Q: What is the target?

A: It is sterol carrier protein 2 from Arabidopsis thaliana. All structures and binding effects here are computed, so experiments might show something different.

Q: The target sequence is: MANTQLKSDAIMDMMKEHLSTDAGKEVTEKIGLVYQINIAPKKLGFEEVTYIVDLKKGEVTKGKYEGGKVDATFSFKDDDFVKVATGKMNPQMAFIRGAMKIKGSLSAAQKFTPDIFPKPSKL

The starting minibinder, 93 residues long, is: SELEELVEEIVELLEALGMSSRFAAYIRRILERYRNREMARAILRFLRRARREGYSPELIEFGLRFILEDHIGDRAAERYMRRARRLLGAGNQ

Predicted complex (target, then binder):
């Protein structure tokens, strides 16, 4: 049993589809930054899976960013990312409570808003 | 009092974390003005994490803004923290 499927994988697929819509293209144009998101299955800093949310191109990929330096990096446990992505916890509260770690440009980090995710009504 | 003890620990942590003495004194003024124990406890918990995780002064100021927003409202928090940022005074514009 080597692989653990993350709940965040489904969120990333939905985000990829969202970014291809008119609303997603508007968000991409508005933000225009590249984010790295690290998802830990259970414990921050352990067995993290890396995703790139490229809001310059409107792309979501798994693995390291090959275009150089990302603007900000966010780290979550899988369950906490799901809460943020579904609007059950806002990113600022996630940060001050330690559910989300931030590295990189703080001005870039401030633009990490719920608009990046599709609305929960699609669920 | 419990509030006074919380305030003293917060100020000591801010200075130990590399915030300016003027910044720490300004945070003390806010805490003494509002006398909100829950806000003070939230700040203290956050600063202890900042110490464990090695947060920069910039990231600490960022987090303090959100704690103030949660307890005294967005407009007041923005006003106080805009001024507090200027008091960091650390050789940048």
């Amino acid at each position: 049993m080597a692989n653990t499927q993350l709940k965040s994988d489904a969120i990333m697929d939905m985000m990829k589809e969202h970014l291809s819509t008119d609303a997603g293209k508007e968000v991409t144009e508005k933000i225009g930054l590249v984010y790295q998101i690290n998802i830990a299955p259970k414990k921050l800093g352990f067995e993290e899976v890396t995703y790139i949310v490229d809001l310059k191109k409107g792309e979501v990929t798994k693995g390291k960013y090959e275009g150089g330096k990302v603007d900000a990096t966010f780290s979550f446990k899988d369950d906490d990312f799901v809460k943020v992505a579904t609007g059950k916890m806002n990113p600022q509260m996630a940060f001050i409570r330690g559910a989300m770690k931030i590295k990189g440009s703080l001005s870039a980090a401030q633009k990490f808003t719920p608009d990046i995710f599709p609305k929960p009504s699609k669920l | 009092s419990e509030l006074e003890e919380l305030v003293e620990e917060i100020v000591e942590l801010l200075e130990a974390l590399g915030m300016s003495s003027r910044f720490a004194a300004y945070i003390r003024r806010i805490l003494e003005r509002y006398r909100n124990r829950e806000m003070a406890r939230a700040i203290l918990r956050f600063l202890r994490r900042a110490r464990r995780e090695g947060y920069s002064p910039e990231l600490i100021e960022f987090g303090l803004r959100f704690i103030l927003e949660d307890h005294i409202g967005d407009r007041a928090a923005e006003r106080y923290m805009r001024r507090a940022r200027r008091l960091l005074g650390a050789g940048n514009q």

Where do they meet?

A: The site combines the target's hydrophobic F95, I96 and L106 with its Q92, R97, G98, K101 and Q110. The binder faces it with helices 3 and 4 and the loop between them. Each variant is compared with the reference, the best design so far, and its replacements carry forward only if it becomes the new reference.

Q: Is the L59E variant a better binder than the reference?

A: No, they are predicted to be on par. In helix 4, L59 rests against target F95 and L106, whereas glutamate keeps only L106. Binder R49 loses a hydrogen bond to the target's I96 backbone, but binder F62 gains contact with target I102, perhaps compensating.

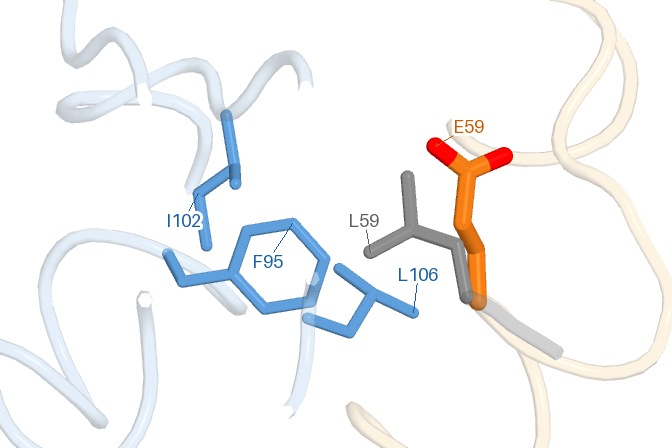
L59E is shown with the old side chain gray, the new one orange, and target F95, I102 and L106 blue. Each close-up shows one of several predicted models, with close polar atoms joined by dashes; the text counts only contacts that most of the models share.

Q: How do Y55W and R65Y together affect recognition of the target?

A: Predicted recognition suffers greatly. Loop residue Y55 originally lies against target F95, while R65 in helix 4 only grazes target Q110. The variant cannot be placed reliably, and neither replacement can be blamed alone.

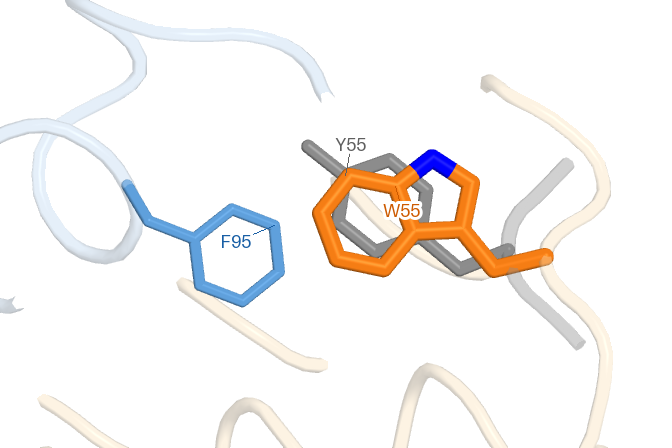
Y55W is shown with target F95.

Q: Could R65Q with F66I cost the binder some grip?

A: No, the modelled grip stays about as before. In helix 4, isoleucine covers target Q92 and I96 as F66 does, suggesting that the ring is dispensable. Glutamine at 65 gives up only a marginal touch on target Q110.

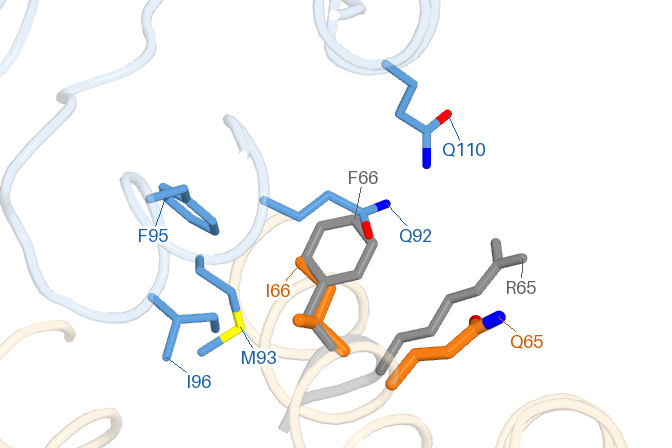
F66I and R65Q appear with target Q92, M93, F95, I96 and Q110.

Q: Is F46M tolerated without loss of affinity?

A: No, predicted affinity falls sharply. F46 in helix 3 presses against target F95, and with methionine no dependable arrangement emerges. A flexible chain may be a poor substitute for a rigid ring against this aromatic partner.

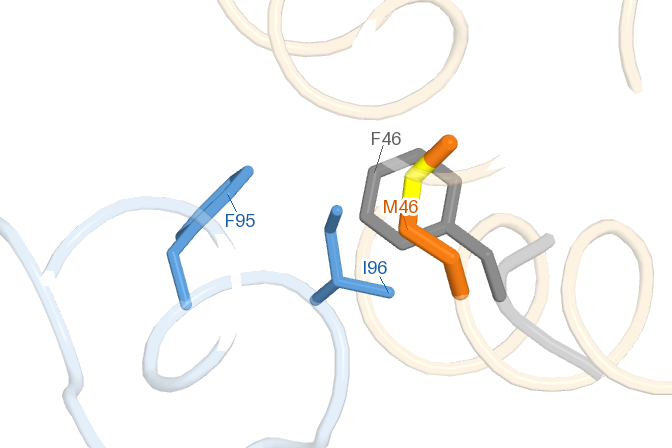
F46M is shown with target F95 and I96.

Q: How is binding affected by E58Y?

A: Negatively, in the prediction. E58 in helix 4 leans on target L106. Tyrosine adds bulk and removes a charge, but the variant's placement is too uncertain to reveal the cause.

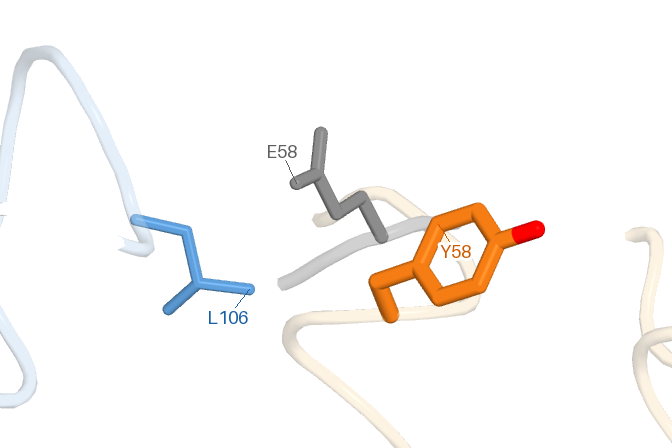
E58Y appears with target L106.

Q: Is complex formation favoured or disfavoured by L59W?

A: It is predicted to be disfavoured. Leucine fits against target F95 and L106, while the tryptophan variant has no well-defined binding position. The larger side chain may crowd this spot.

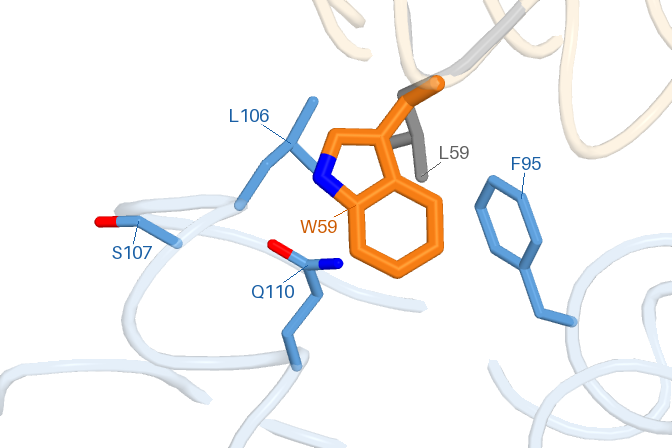
L59W is shown with target F95, L106, S107 and Q110, the old binder overlaid on the new pose.

Q: Does A42M make a better binder than the reference?

A: Yes, a far better one by prediction, and it becomes the reference. A42 in helix 3 makes no lasting target contact, whereas methionine reaches target I96. The longer nonpolar chain probably buries surface that alanine leaves uncovered.

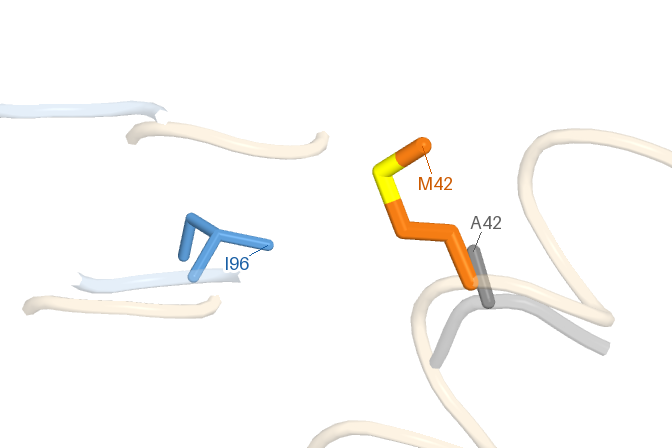
A42M appears with target I96.

Q: What does E53A do to recognition?

A: Computed recognition suffers. E53 in helix 3 forms a salt bridge with target K101, which alanine cannot make. Binder M42 also slips off target I96. New contacts from binder F62 to target I102 and A109 apparently fail to make up the difference.

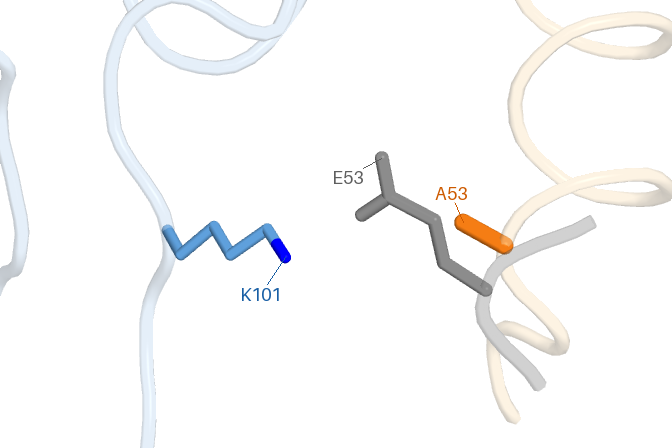
E53A is shown with target K101.

Q: Could S21R loosen the grip?

A: Yes, the predicted grip probably loosens. Neither serine nor arginine at this helix 2 position holds a target contact. The salt bridge from binder E53 to target K101 disappears, while binder M42 gains target M93, so any harm seems indirect.

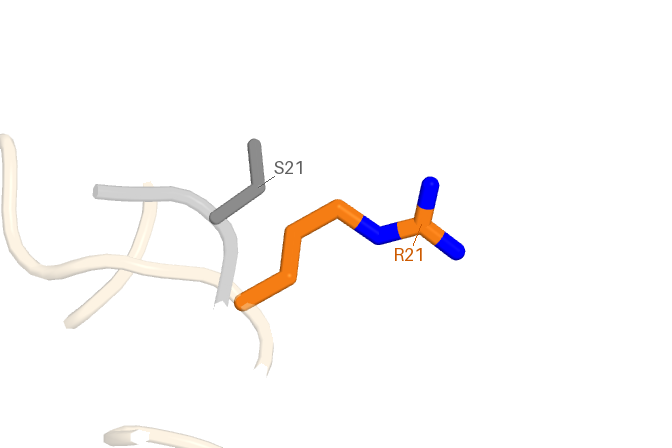
S21R is shown with no target residue near enough to draw.

Q: Is F62L tolerated?

A: Yes, with predicted affinity about unchanged. F62 in helix 4 spans target F95, L106 and Q110, and leucine retains only Q110. Binder M42 and F46 lose target I96, but M42 picks up target M93 and binder E69 hydrogen-bonds to target Q92, possibly balancing the losses.

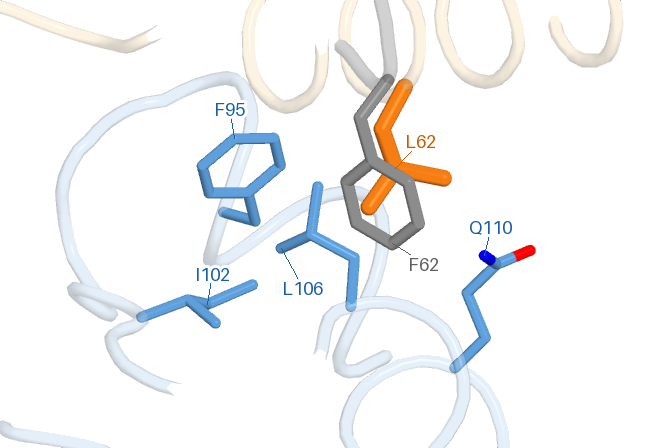
F62L appears with target F95, I102, L106 and Q110.

Q: How is binding affected by R37E with F66I?

A: Positively, by prediction, and both replacements enter the reference. Position 37 in helix 3 has no stable target contact with either charge. I66 keeps target Q92 and I96 but lacks the contact F66 now has with target F95, and binder L59 loses target L106. These contacts do not explain the gain, and neither replacement is tested alone.

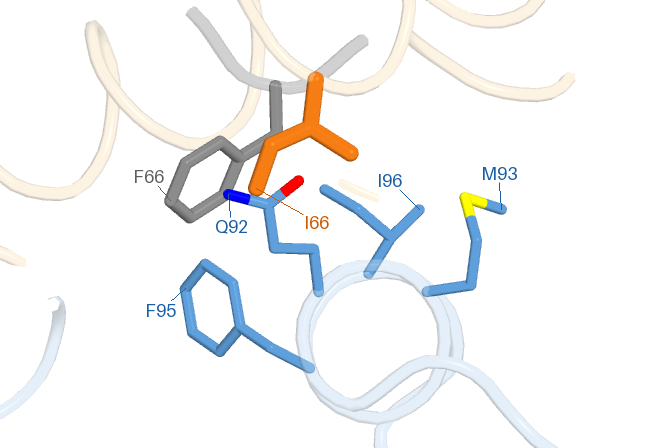
F66I is shown with target Q92, M93, F95 and I96.

Q: Does F46Y favour or disfavour complex formation?

A: It slightly disfavours it in the model. Tyrosine keeps phenylalanine's contacts with target F95 and I96, but binder R49 lets go of target R97 and G98 and sits near the like-charged target K101. Accommodating the added hydroxyl may disturb this neighbour.

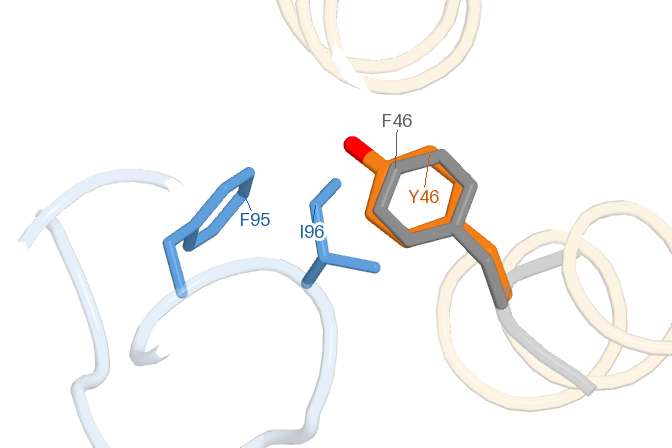
F46Y appears with target F95 and I96.

Q: Is the variant with F62L and I67A a better binder?

A: No, it is predicted to be poorer. Leucine at 62 here keeps target F95, L106 and Q110, but alanine at 67, in helix 4, hardly reaches target I96, which isoleucine covers. Since F62L alone is neutral in an earlier reference, I67A is the likelier cause.

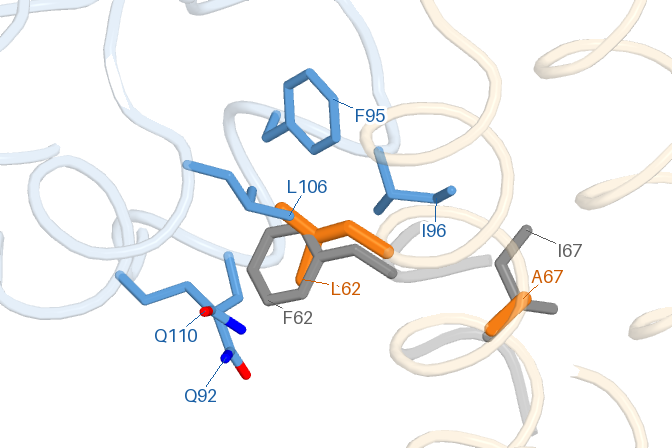
F62L and I67A are shown with target Q92, F95, I96, L106 and Q110.

Q: What is the effect of R65H on recognition?

A: Predicted recognition looks essentially the same. Neither arginine nor histidine engages the target consistently here, which may explain the indifference. Binder L59 regains target L106 without evident benefit.

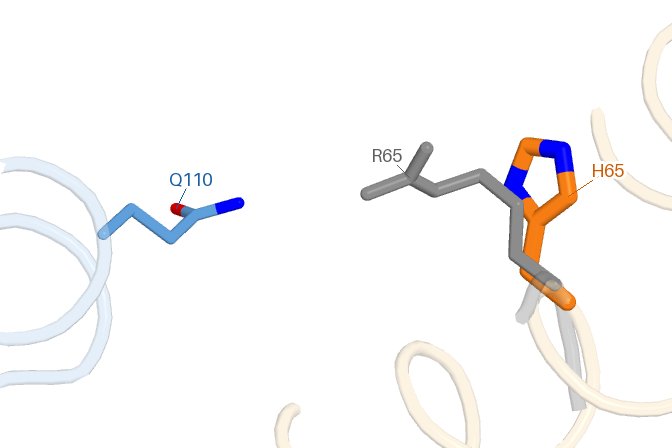
R65H appears with target Q110.

Q: Could Y55M cost some grip?

A: No, the expected grip stays much as before. Methionine lies against target F95 as tyrosine does, so the loop seems not to require a ring. Elsewhere, binder L59 gains target I102, binder M42 loses target I96, and binder R49 loses its hydrogen bonds to the target backbone.

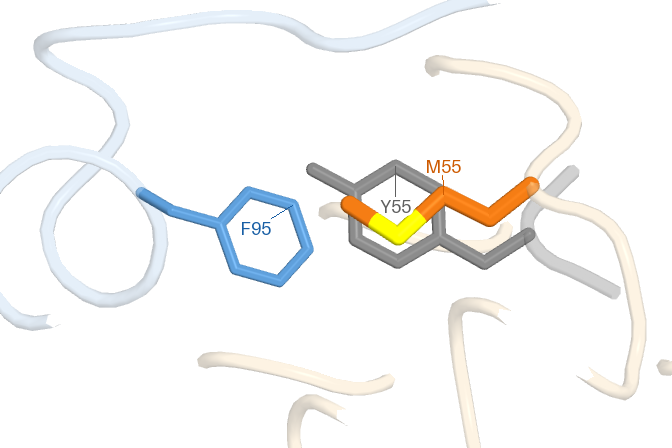
Y55M is shown with target F95.

Q: Is D70K tolerated without loss of affinity?

A: Yes, predicted affinity even improves slightly, making this the reference. D70 in helix 4 only brushes target M93, while lysine settles against it, plausibly through the hydrocarbon part of its longer chain. Binder L59 also recovers target L106.

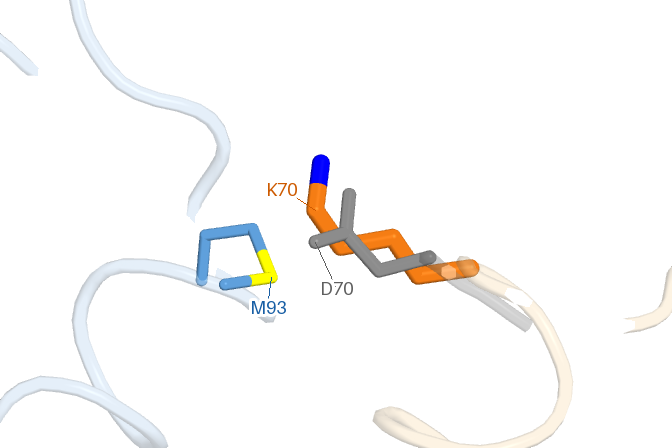
D70K appears with target M93.

Q: How is binding affected by Y55F with F62I?

A: Very negatively, in the prediction. F55 preserves the contact with target F95, but I62 keeps only target L106, losing F95 and Q110. Binder M42 also loses target M93, and binder R49 shifts a backbone hydrogen bond from target R97 to F95. Isoleucine's branching near the backbone may fit poorly at 62, though neither replacement is isolated.

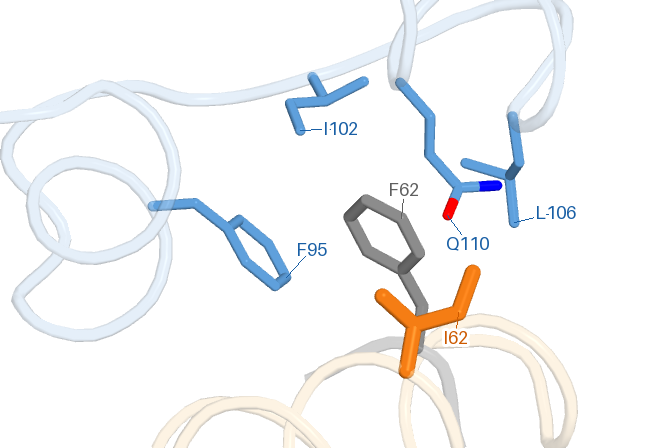
F62I is shown with target F95, I102, L106 and Q110.

Q: Is complex formation favoured or disfavoured by E58V with I67K?

A: It is computed to be strongly disfavoured. In the reference, E58 scarcely meets target L106 and I67 rests on target I96; the variant has no trustworthy placement. A charge against that hydrophobic residue could be costly, although E58V may contribute.

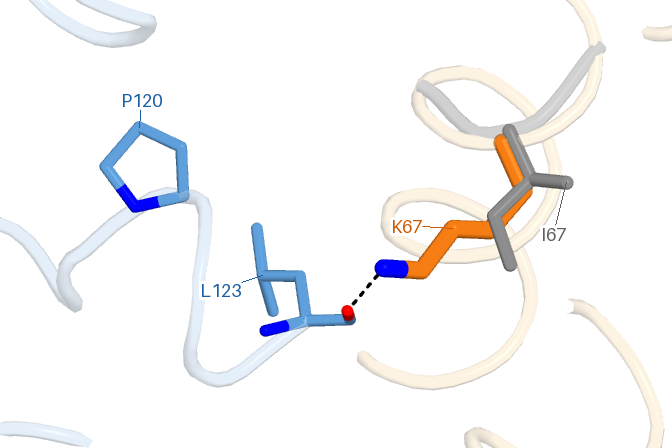
I67K is shown with target P120 and L123, the old binder overlaid on the new pose.

Q: Does Y55W alone make a better binder?

A: No, a poorer one by prediction. Tryptophan meets target F95 as tyrosine does, but binder R49 trades its hold on target R97 for a hydrogen bond to the F95 backbone. Binder K70 also comes near the like-charged R97. The bulkier ring may shift the interface unfavourably.

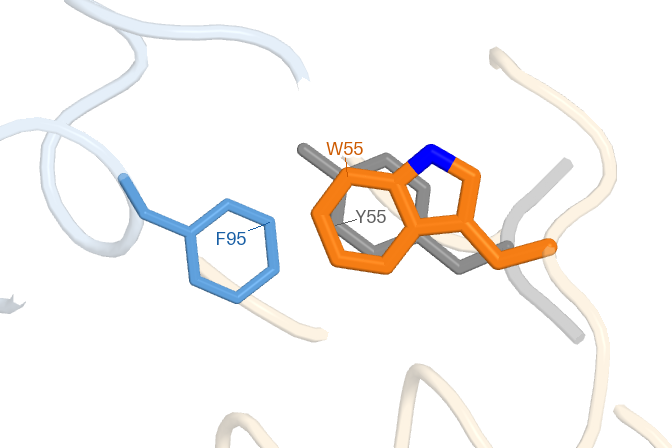
Y55W appears with target F95.

Q: Which design is best overall?

A: The one carrying R37E, A42M, F66I and D70K. It is predicted to bind far better than the start, with a confidently modelled interface. Its sequence is: SELEELVEEIVELLEALGMSSRFAAYIRRILERYRNEEMARMILRFLRRARREGYSPELIEFGLRIILEKHIGDRAAERYMRRARRLLGAGNQ

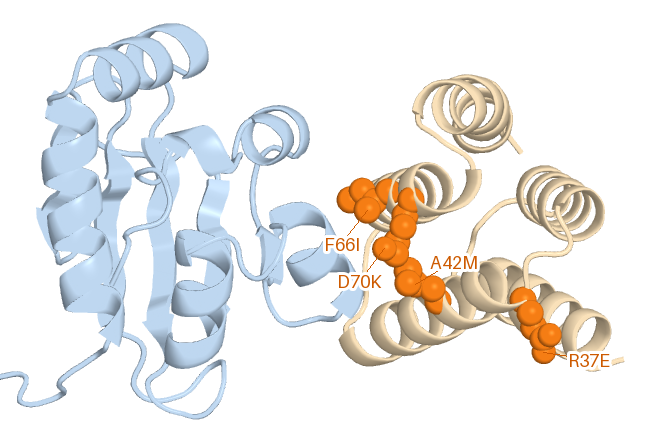
The final complex shows the target in pale blue and the binder in pale orange, with side chains that differ from the start as orange spheres.

Q: What does this target want from a binder?

A: The predictions favour closely fitting nonpolar cover over target M93, F95, I96 and L106. On binder helix 3, that means methionine at 42 and phenylalanine at 46, supported by E53 pairing with target K101 and R49 bonding to the target backbone. Loop position 55 accepts tyrosine or methionine.

On helix 4, they favour isoleucine at 67 and, slightly, lysine at 70. Position 59 accepts leucine or glutamate, 62 phenylalanine or, in at least one setting, leucine, and 66 isoleucine or phenylalanine.

They argue against tryptophan at 55 or 59, tyrosine at 58, methionine or more mildly tyrosine at 46, and removing the acid at 53. Less certainly, they discourage arginine at 21, isoleucine at 62, and a small or charged residue at 67.